A minibinder against the hydrogenase assembly protein HupF

The target is HupF, a hydrogenase assembly protein from Betaproteobacteria. The site is a leucine- and alanine-rich helical face, together with the chain's N-terminal segment and neighbouring strands and loops.

Target sequence: MCLSIPMQIVELEGEGDFAWVERGEGEHFRRERVNMMLLGPQPVGTWILASLGLAKEVVEEDERRLIEDALAALAESLDGDYDPARHFADLNRH

Starting minibinder, 65 residues: SPEELEEEFIEALKGWENGDPDAEERLVEVIRRMSPEEVRRALRKGFPDFPDDLIDILVNILRPQ

Here is the predicted structure of the unmutated complex.
Amino acid sequence: MCLSIPMQIVELEGEGDFAWVERGEGEHFRRERVNMMLLGPQPVGTWILASLGLAKEVVEEDERRLIEDALAALAESLDGDYDPARHFADLNRH
Amino acid sequence: SPEELEEEFIEALKGWENGDPDAEERLVEVIRRMSPEEVRRALRKGFPDFPDDLIDILVNILRPQ
């Protein structure tokens, strides 16, 4: 089981059968080569979810925002800085 | 013990969020030993202020076997 987090296409190989995807910066920078078989070629700048080196789906902006907010909430909670009002106004809470 | 597994999960999660490359492998190995319901329970216990929708997103990211 590999973790599925958003990564951005920065470079295509050949006719787009493979792509290089990146996430983060500095010491947290990640770069991977992914197989595009399931999605077909996608433009540079597209955000995708990949698992085990296979791109599985394109991540729409709204979905990416939710995933990134969840990851940010997790990081903030682990650091002791979590504020639920900042992260969950859009989750239809009562 | 279940409590020891939950603590191991949280520790690995901290390392992963800090960008520790060893922590991702450890996190994946801990999650392999957990059901989806065990991951959800550990998240609820470790993050009691998270609403259910956030817990659901995190479970999908982690994708326990």
């Amino acid at each position: 089981m590999c973790l599925s987090i958003p990564m951005q296409i920065v470079e295509l190989e050949g006719e787009g059968d493979f792509a290089w995807v990146e996430r983060g910066e500095g010491e947290h920078f990640r770069r991977e080569r992914v197989n595009m078989m399931l999605l077909g070629p996608q433009p540079v700048g597209t955000w995708i979810l990949a698992s085990l080196g296979l791109a599985k789906e394109v991540v729409e902006e709204d979905e990416r925002r939710l995933i990134e907010d969840a990851l940010a909430a997790l990081a903030e909670s682990l650091d002791g800085d979590y504020d639920p009002a900042r992260h969950f106004a859009d989750l239809n809470r009562h | 013990s279940p409590e020891e597994l939950e603590e191991e999960f949280i520790e690995a999660l901290k390392g992963w969020e800090n960008g520790d490359p060893d922590a991702e492998e450890r996190l994946v190995e801990v999650i392999r030993r957990m059901s989806p319901e065990e991951v959800r329970r550990a998240l609820r216990k470790g993050f009691p202020d998270f609403p259910d929708d956030l817990i659901d997103i995190l479970v999908n990211i982690l994708r326990p076997q």

All structures and binding changes here are computed predictions, and none has been confirmed by measurement.

In the starting design, L13, K14, W16 and E17 of helix 1 lie against target residues including L71, L74 and L78. Helix 2 meets target L3, the loop carrying F47 and F50 covers target L74 and S77, and helix 4 runs along target I67 and A70. Each variant is built on, and compared with, the best design so far, which I call the template.

Applied to the starting binder, L13A/E17A/G19A is predicted to be detrimental to binding. In helix 1, both shortened side chains give up target L74, and residue 17 also leaves target A75, while A19 in the following loop only grazes target E27 and H28. Uncovering hydrophobic surface is the likely cost, though I cannot divide it among the substitutions. The starting design remains the template.

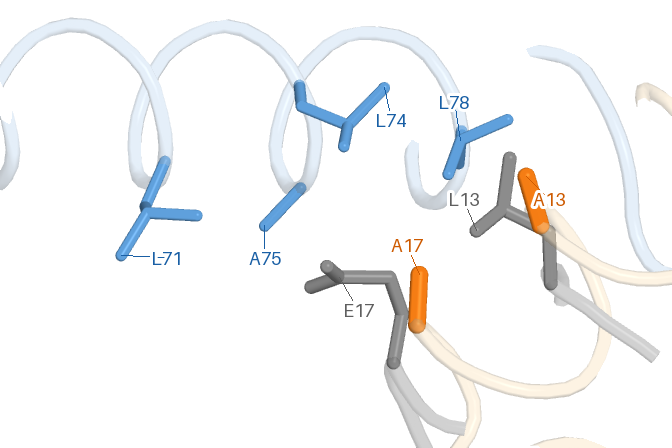
E17A and L13A beside target L71, L74, A75 and L78, with old side chains gray, new ones orange and target residues blue. Each close-up shows one of several predicted models, with close polar atoms joined by dashes; the text goes by what most predictions agree on, which may be fewer bonds.

The G19Y/F50I change leaves predicted affinity about where it was. Y19 reaches target H28, where glycine had no lasting contact, but I50 keeps only target A73 and S77, losing the ring's contacts with L74 and Y82. A gain in one binder loop may offset a loss in the other. Neither substitution is kept.

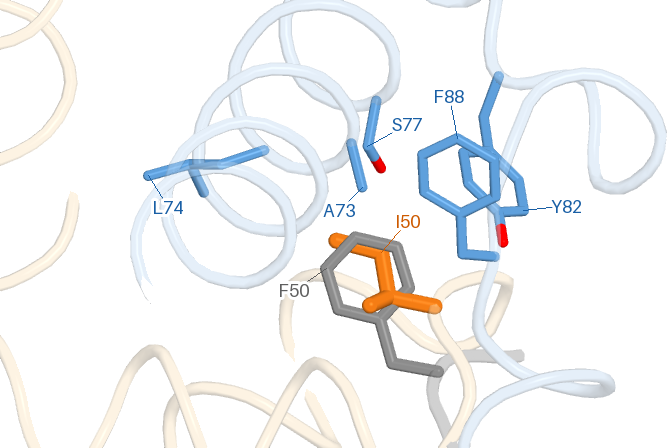
F50I with target A73, L74, S77, Y82 and F88.

L62F is worth a look, because it improves predicted binding. The leucine in helix 4 merely brushes target M1 and L3, whereas phenylalanine rests against both target L3 and L74. The larger ring probably fills space between the target's N-terminal segment and its helix. Binder E24 also gains a hydrogen bond to the backbone of target L52, and binder V28 reaches target C2. The gain belongs to this single substitution, and the variant becomes the template.

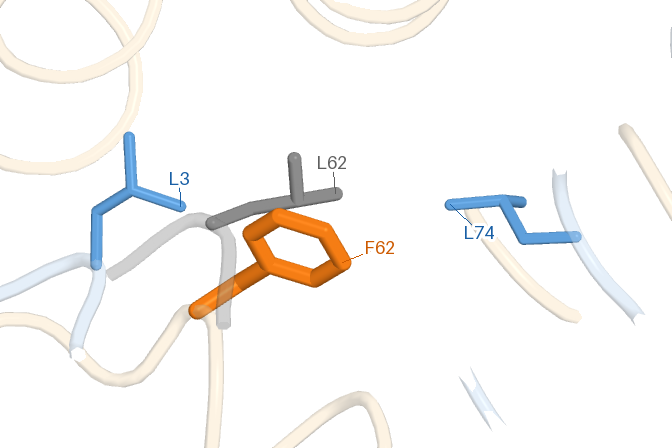
L62F with target L3 and L74.

If D49E/P51S is engineered into the template, HupF is expected to find it an essentially unchanged partner. Both original loop residues only skim target Y82. The longer E49 leans on that tyrosine and hydrogen-bonds to target S77, while S51 makes no lasting contact. The new bond may be worth little where water competes for it, and the pair is not adopted.

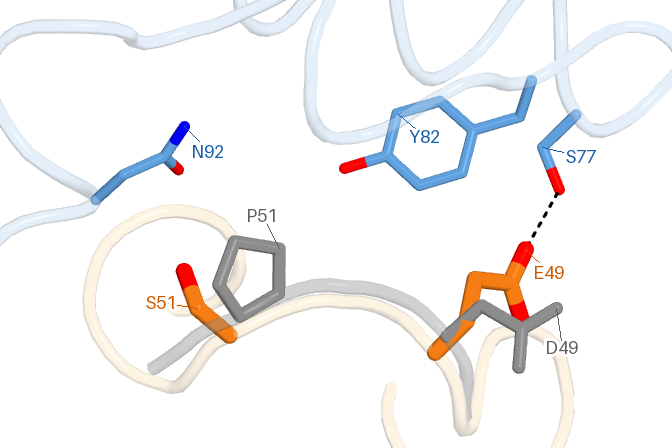
D49E and P51S with target S77, Y82 and N92.

For W16L/Q65I, predicted binding is lower. The helix 1 tryptophan spans target I5, R30 and L71, and its backbone hydrogen-bonds to that arginine; leucine manages only a glancing contact with target L3. At the binder's C-terminus, residue 65 trades target M1 for S51. I suspect the loss of the broad indole ring matters more, although the pair does not isolate it. The template stands.

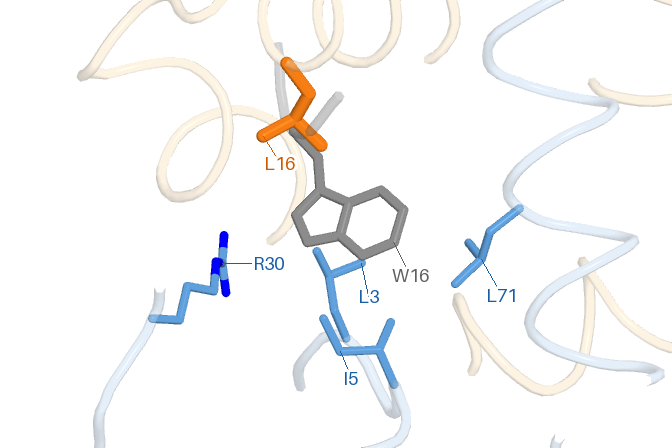
W16L with target L3, I5, R30 and L71.

The computed outcome of E17N/I31L/P51S is a more stable complex. N17 stays against target A75 and L78, and adds a hydrogen bond to target D79 and backbone hydrogen bonds to target H28 and R30. A neutral amide plausibly suits the neighbourhood of an aspartate better than another carboxylate does. L31 in helix 2 touches target C2 as isoleucine did, S51 stays clear of the target, and binder F62 gains a main-chain hydrogen bond with target L3. N17 offers the readiest explanation, but the gain belongs to the trio, and all three enter the template.

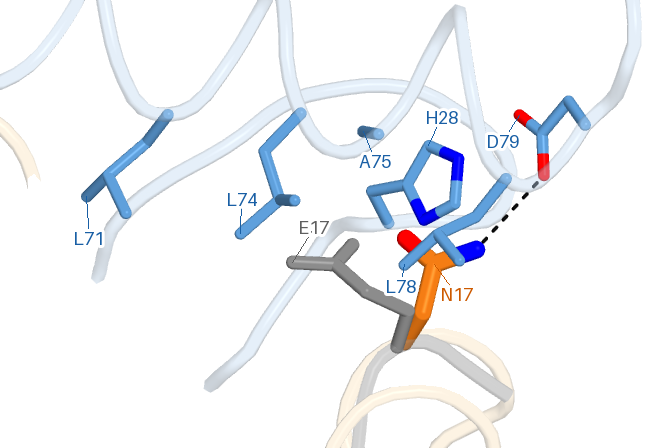
E17N with target H28, A75, L78 and D79.

Applied to this template, F50T/P64I is predicted to be strongly detrimental. The loop phenylalanine covers target L74, S77 and Y82, whereas the small, polar threonine scarcely reaches S77. In the binder's tail, I64 loses the proline's contact with target C2, and L31 loses that contact too. Giving up packing in two separate places probably explains the size of the drop, and the variant is discarded.

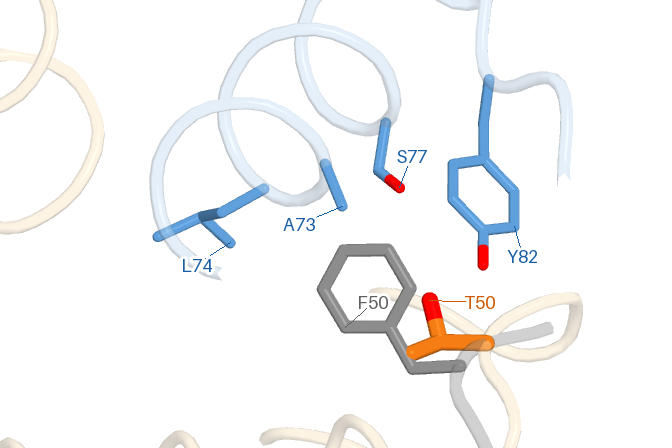
F50T with target A73, L74, S77 and Y82.

The P36A change does not appreciably alter predicted affinity. This position lies in helix 3, and neither proline nor alanine holds a contact with the target, so there is apparently little to gain or lose. The template keeps its proline.

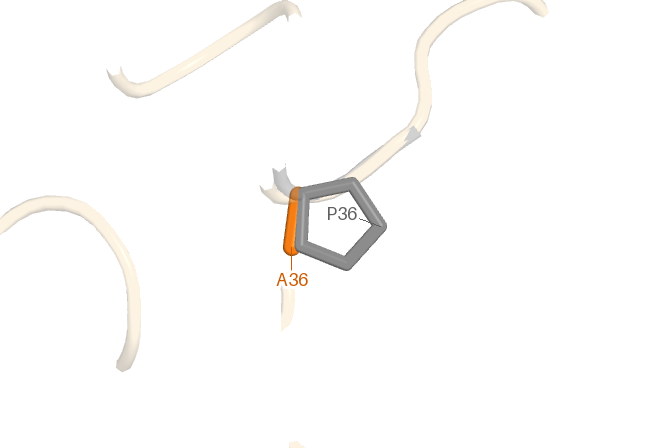
P36A, with no target residue near enough to be drawn.

R32E is worth a look, because it hardly moves predicted binding despite reversing a charge. The helix 2 arginine only grazes target C2 and L52, and glutamate grazes C2 alone. The position seems too peripheral for its charge to matter, and the substitution is not carried forward.

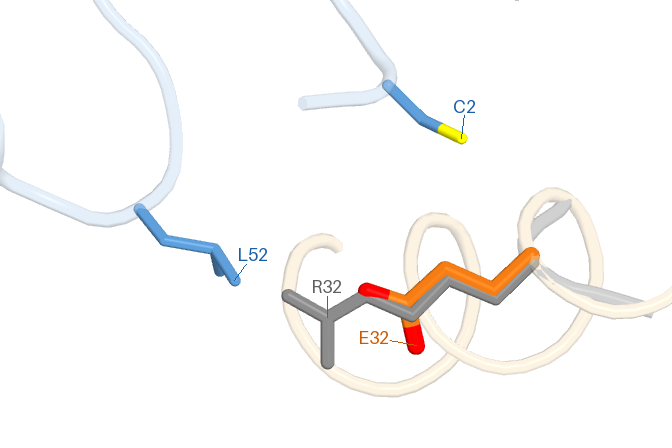
R32E with target C2 and L52.

With N17L engineered in, the binder is predicted to be a looser partner. Leucine lies against target L74 and L78, but the hydrogen bonds to target D79, H28 and R30 disappear, as does the bond from the backbone of binder W16 to target R30. This single substitution suggests that polar interactions at position 17 are worth more than added hydrophobicity, even beside a leucine-rich surface. N17 stays.

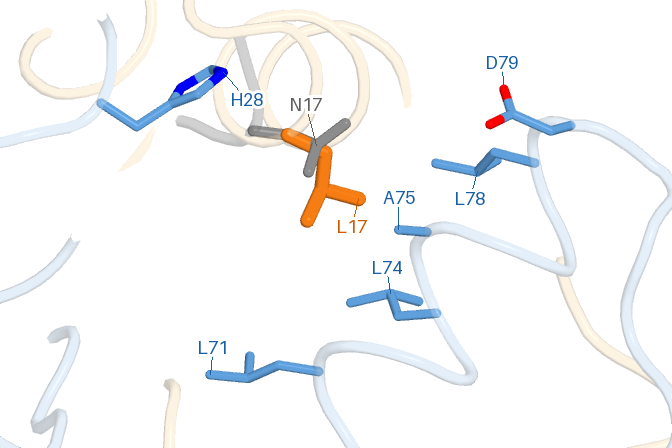
N17L with target H28, L74, A75, L78 and D79.

For L54Y/I61W, modelled binding is much lower. Both positions are in helix 4. I61 sits against target I67 and L71 while its main chain pairs with that of target L3 and S4. Tryptophan spreads over the target's N-terminal segment and bonds to the S4 backbone, but the main-chain pairing is gone. Y54 exchanges target A70 and F88 for H87 and a hydrogen bond to D69. The bulky rings may keep the helix from seating properly, and neither is retained.

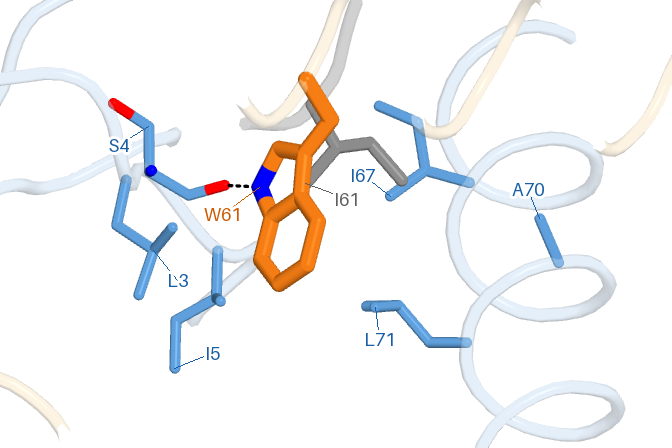
I61W with target L3, S4, I5, I67 and L71.

I57T/I61V, by the calculation, stabilizes the complex. Both helix 4 side chains become smaller. T57 keeps target L66 and A70 but leaves F88, and V61 keeps target I67 and the main-chain pairing with L3 and S4 but leaves L71. Elsewhere, binder F50 gains target A73 and binder L58 loses target L74. The helix may settle more comfortably, but the contacts do not really explain the gain. This variant becomes the template.

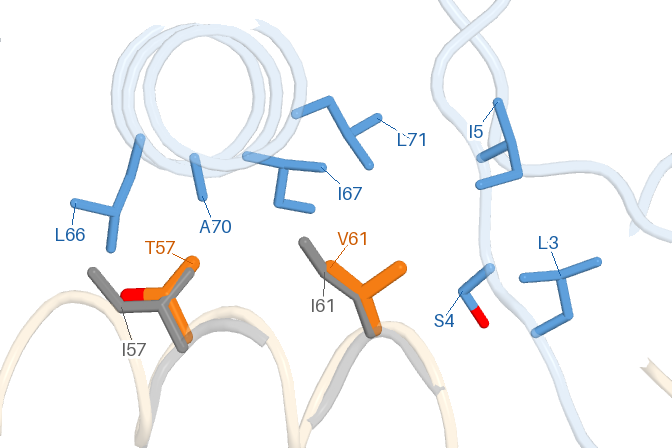
I61V and I57T with target L3, S4, L66, I67, A70 and L71.

Applied here, W16D/N17Q/T57L is predicted to be severely detrimental. Aspartate abandons the tryptophan's contacts with target I5, R23 and L71, and only brushes R30. Q17 retains target A75, L78 and the hydrogen bond to D79, though it loses the backbone bond to H28. L57 meets target L66 and A70 just as threonine does. Putting a small charged group where a large ring covered hydrophobic surface is the likeliest cause, in keeping with the W16L variant. The template is unchanged.

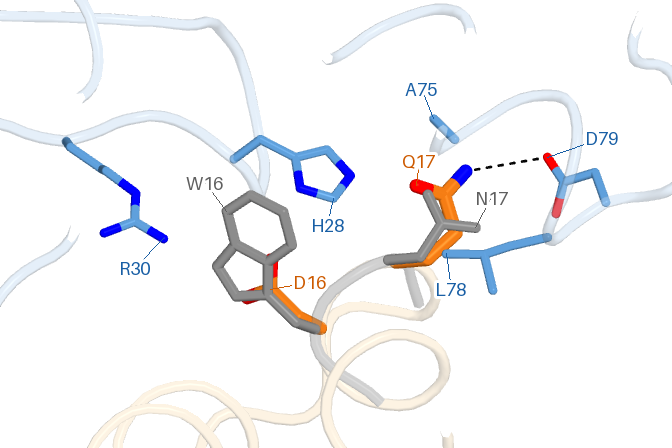
N17Q and W16D, with the old binder laid onto the new pose, beside target H28, R30, A75, L78 and D79.

The T57V/V61W change sharply decreases predicted affinity. V57 is close to threonine in shape and keeps target L66 and A70. W61 again spreads across the target's N-terminal segment at the expense of the main-chain pairing, and neighbouring F62 loses both its backbone bond with target L3 and its contact with target L74. Since both variants containing W61 fare much worse, I infer that the indole is too large here, however much surface it touches. The pair is dropped.

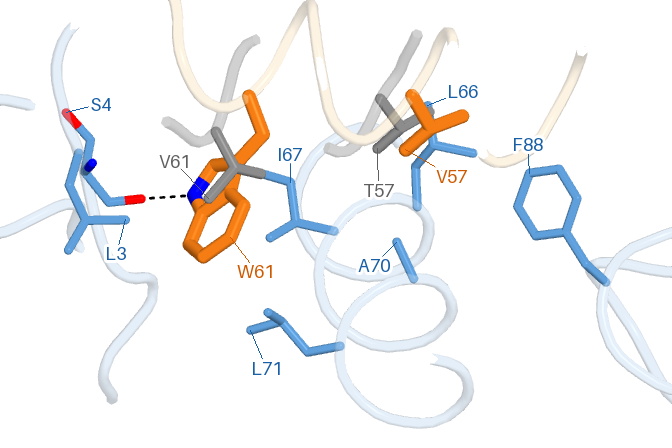
V61W and T57V with target L3, S4, L66, I67, A70 and L71.

E25P/F47D is worth a look, because it impairs predicted binding. The loop phenylalanine covers target L74, S77 and L78, while aspartate offers only a hydrogen bond to S77. P25 loses the glutamate's contact with target L52, and a proline may also distort helix 2. The binder shifts on the target, and either substitution could be responsible. Neither is kept.

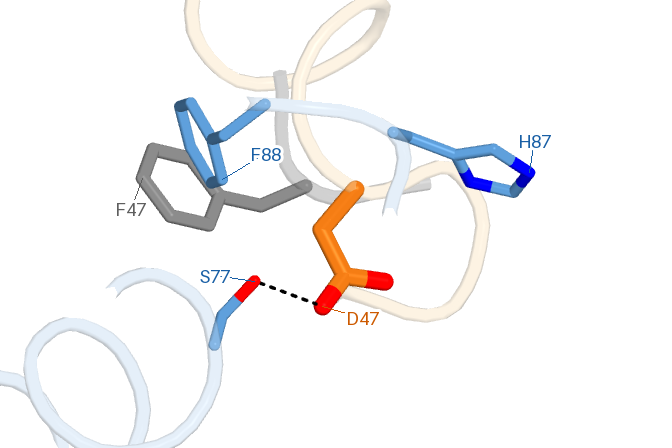
F47D, with the old binder laid onto the new pose, beside target S77, H87 and F88.

For E24D/L31F/D53A, computed binding is far lower. E24 in helix 2 lies along target L3 and L52 and hydrogen-bonds to the L52 backbone, despite the nearby negative charge of target E32. The shorter aspartate exchanges all this for a salt bridge with target R30. F31 adds target L3 to its contact with C2, but binder V28 loses target L3 and binder E25 loses target L52. In helix 4, A53 no longer reaches target L91. A poorer fit of helix 2 is plausible, though no single substitution can be blamed, and the template stands.

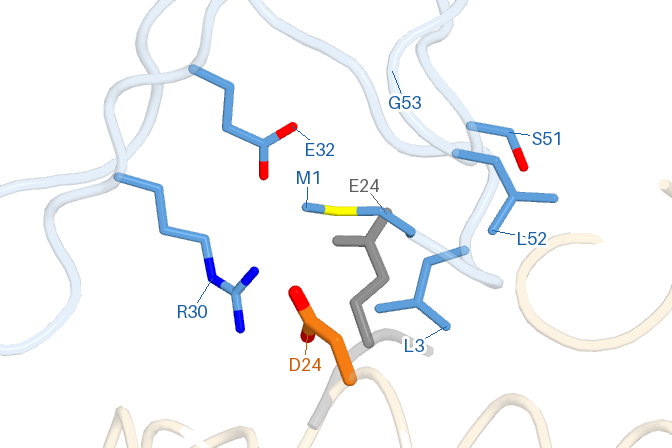
E24D with target L3, R30, E32 and L52.

The predicted outcome of F47L/D53E/L58G is a greatly destabilized complex. In the template, F47 covers target L74, S77 and L78, D53 meets target L91, and L58 meets target A70. The variant cannot be placed reliably on the target, so there are no new contacts to interpret. Glycine could weaken helix 4 and leucine offers less surface than phenylalanine, but these explanations are conjecture. The variant is set aside.

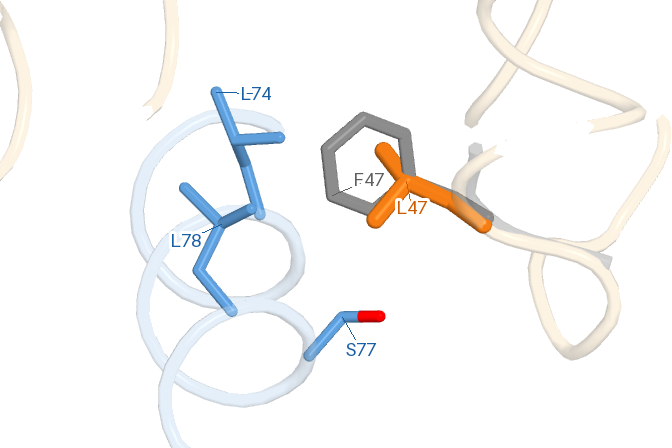
F47L with target L74, S77 and L78.

The best design overall carries E17N/I31L/P51S/I57T/I61V/L62F. It is predicted to bind far better than the starting design, and its interface is modelled with confidence.

Final sequence: SPEELEEEFIEALKGWNNGDPDAEERLVEVLRRMSPEEVRRALRKGFPDFSDDLIDTLVNVFRPQ

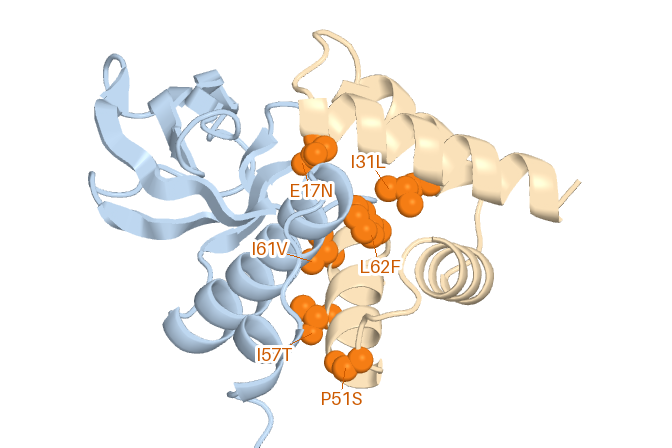
The final complex, with the target pale blue, the binder pale orange and the side chains that differ from the start as orange spheres.

The predictions favor a binder that covers HupF's hydrophobic surface with well-placed aromatic rings: W16 on target I5 and L71, F47 and F50 around target L74 and S77, and F62 bridging target L3 and L74, with L13 also contributing at target L74. Of these, only F62 is tested alone. At binder position 17 they favor asparagine, a neutral hydrogen-bonding partner for target D79, and at 24 apparently a glutamate long enough to reach the backbone of target L52. Helix 4 does best with leucines at 54 and 58 and compact side chains at 57 and 61, with its main chain paired to target L3 and S4. Binder positions 32, 36, 49 and 51 look tolerant of the changes tried. The predictions argue against small or charged replacements for the aromatic residues, leucine at 17 and tryptophan at 61, and, less directly, against proline or glycine within the helices that touch the target.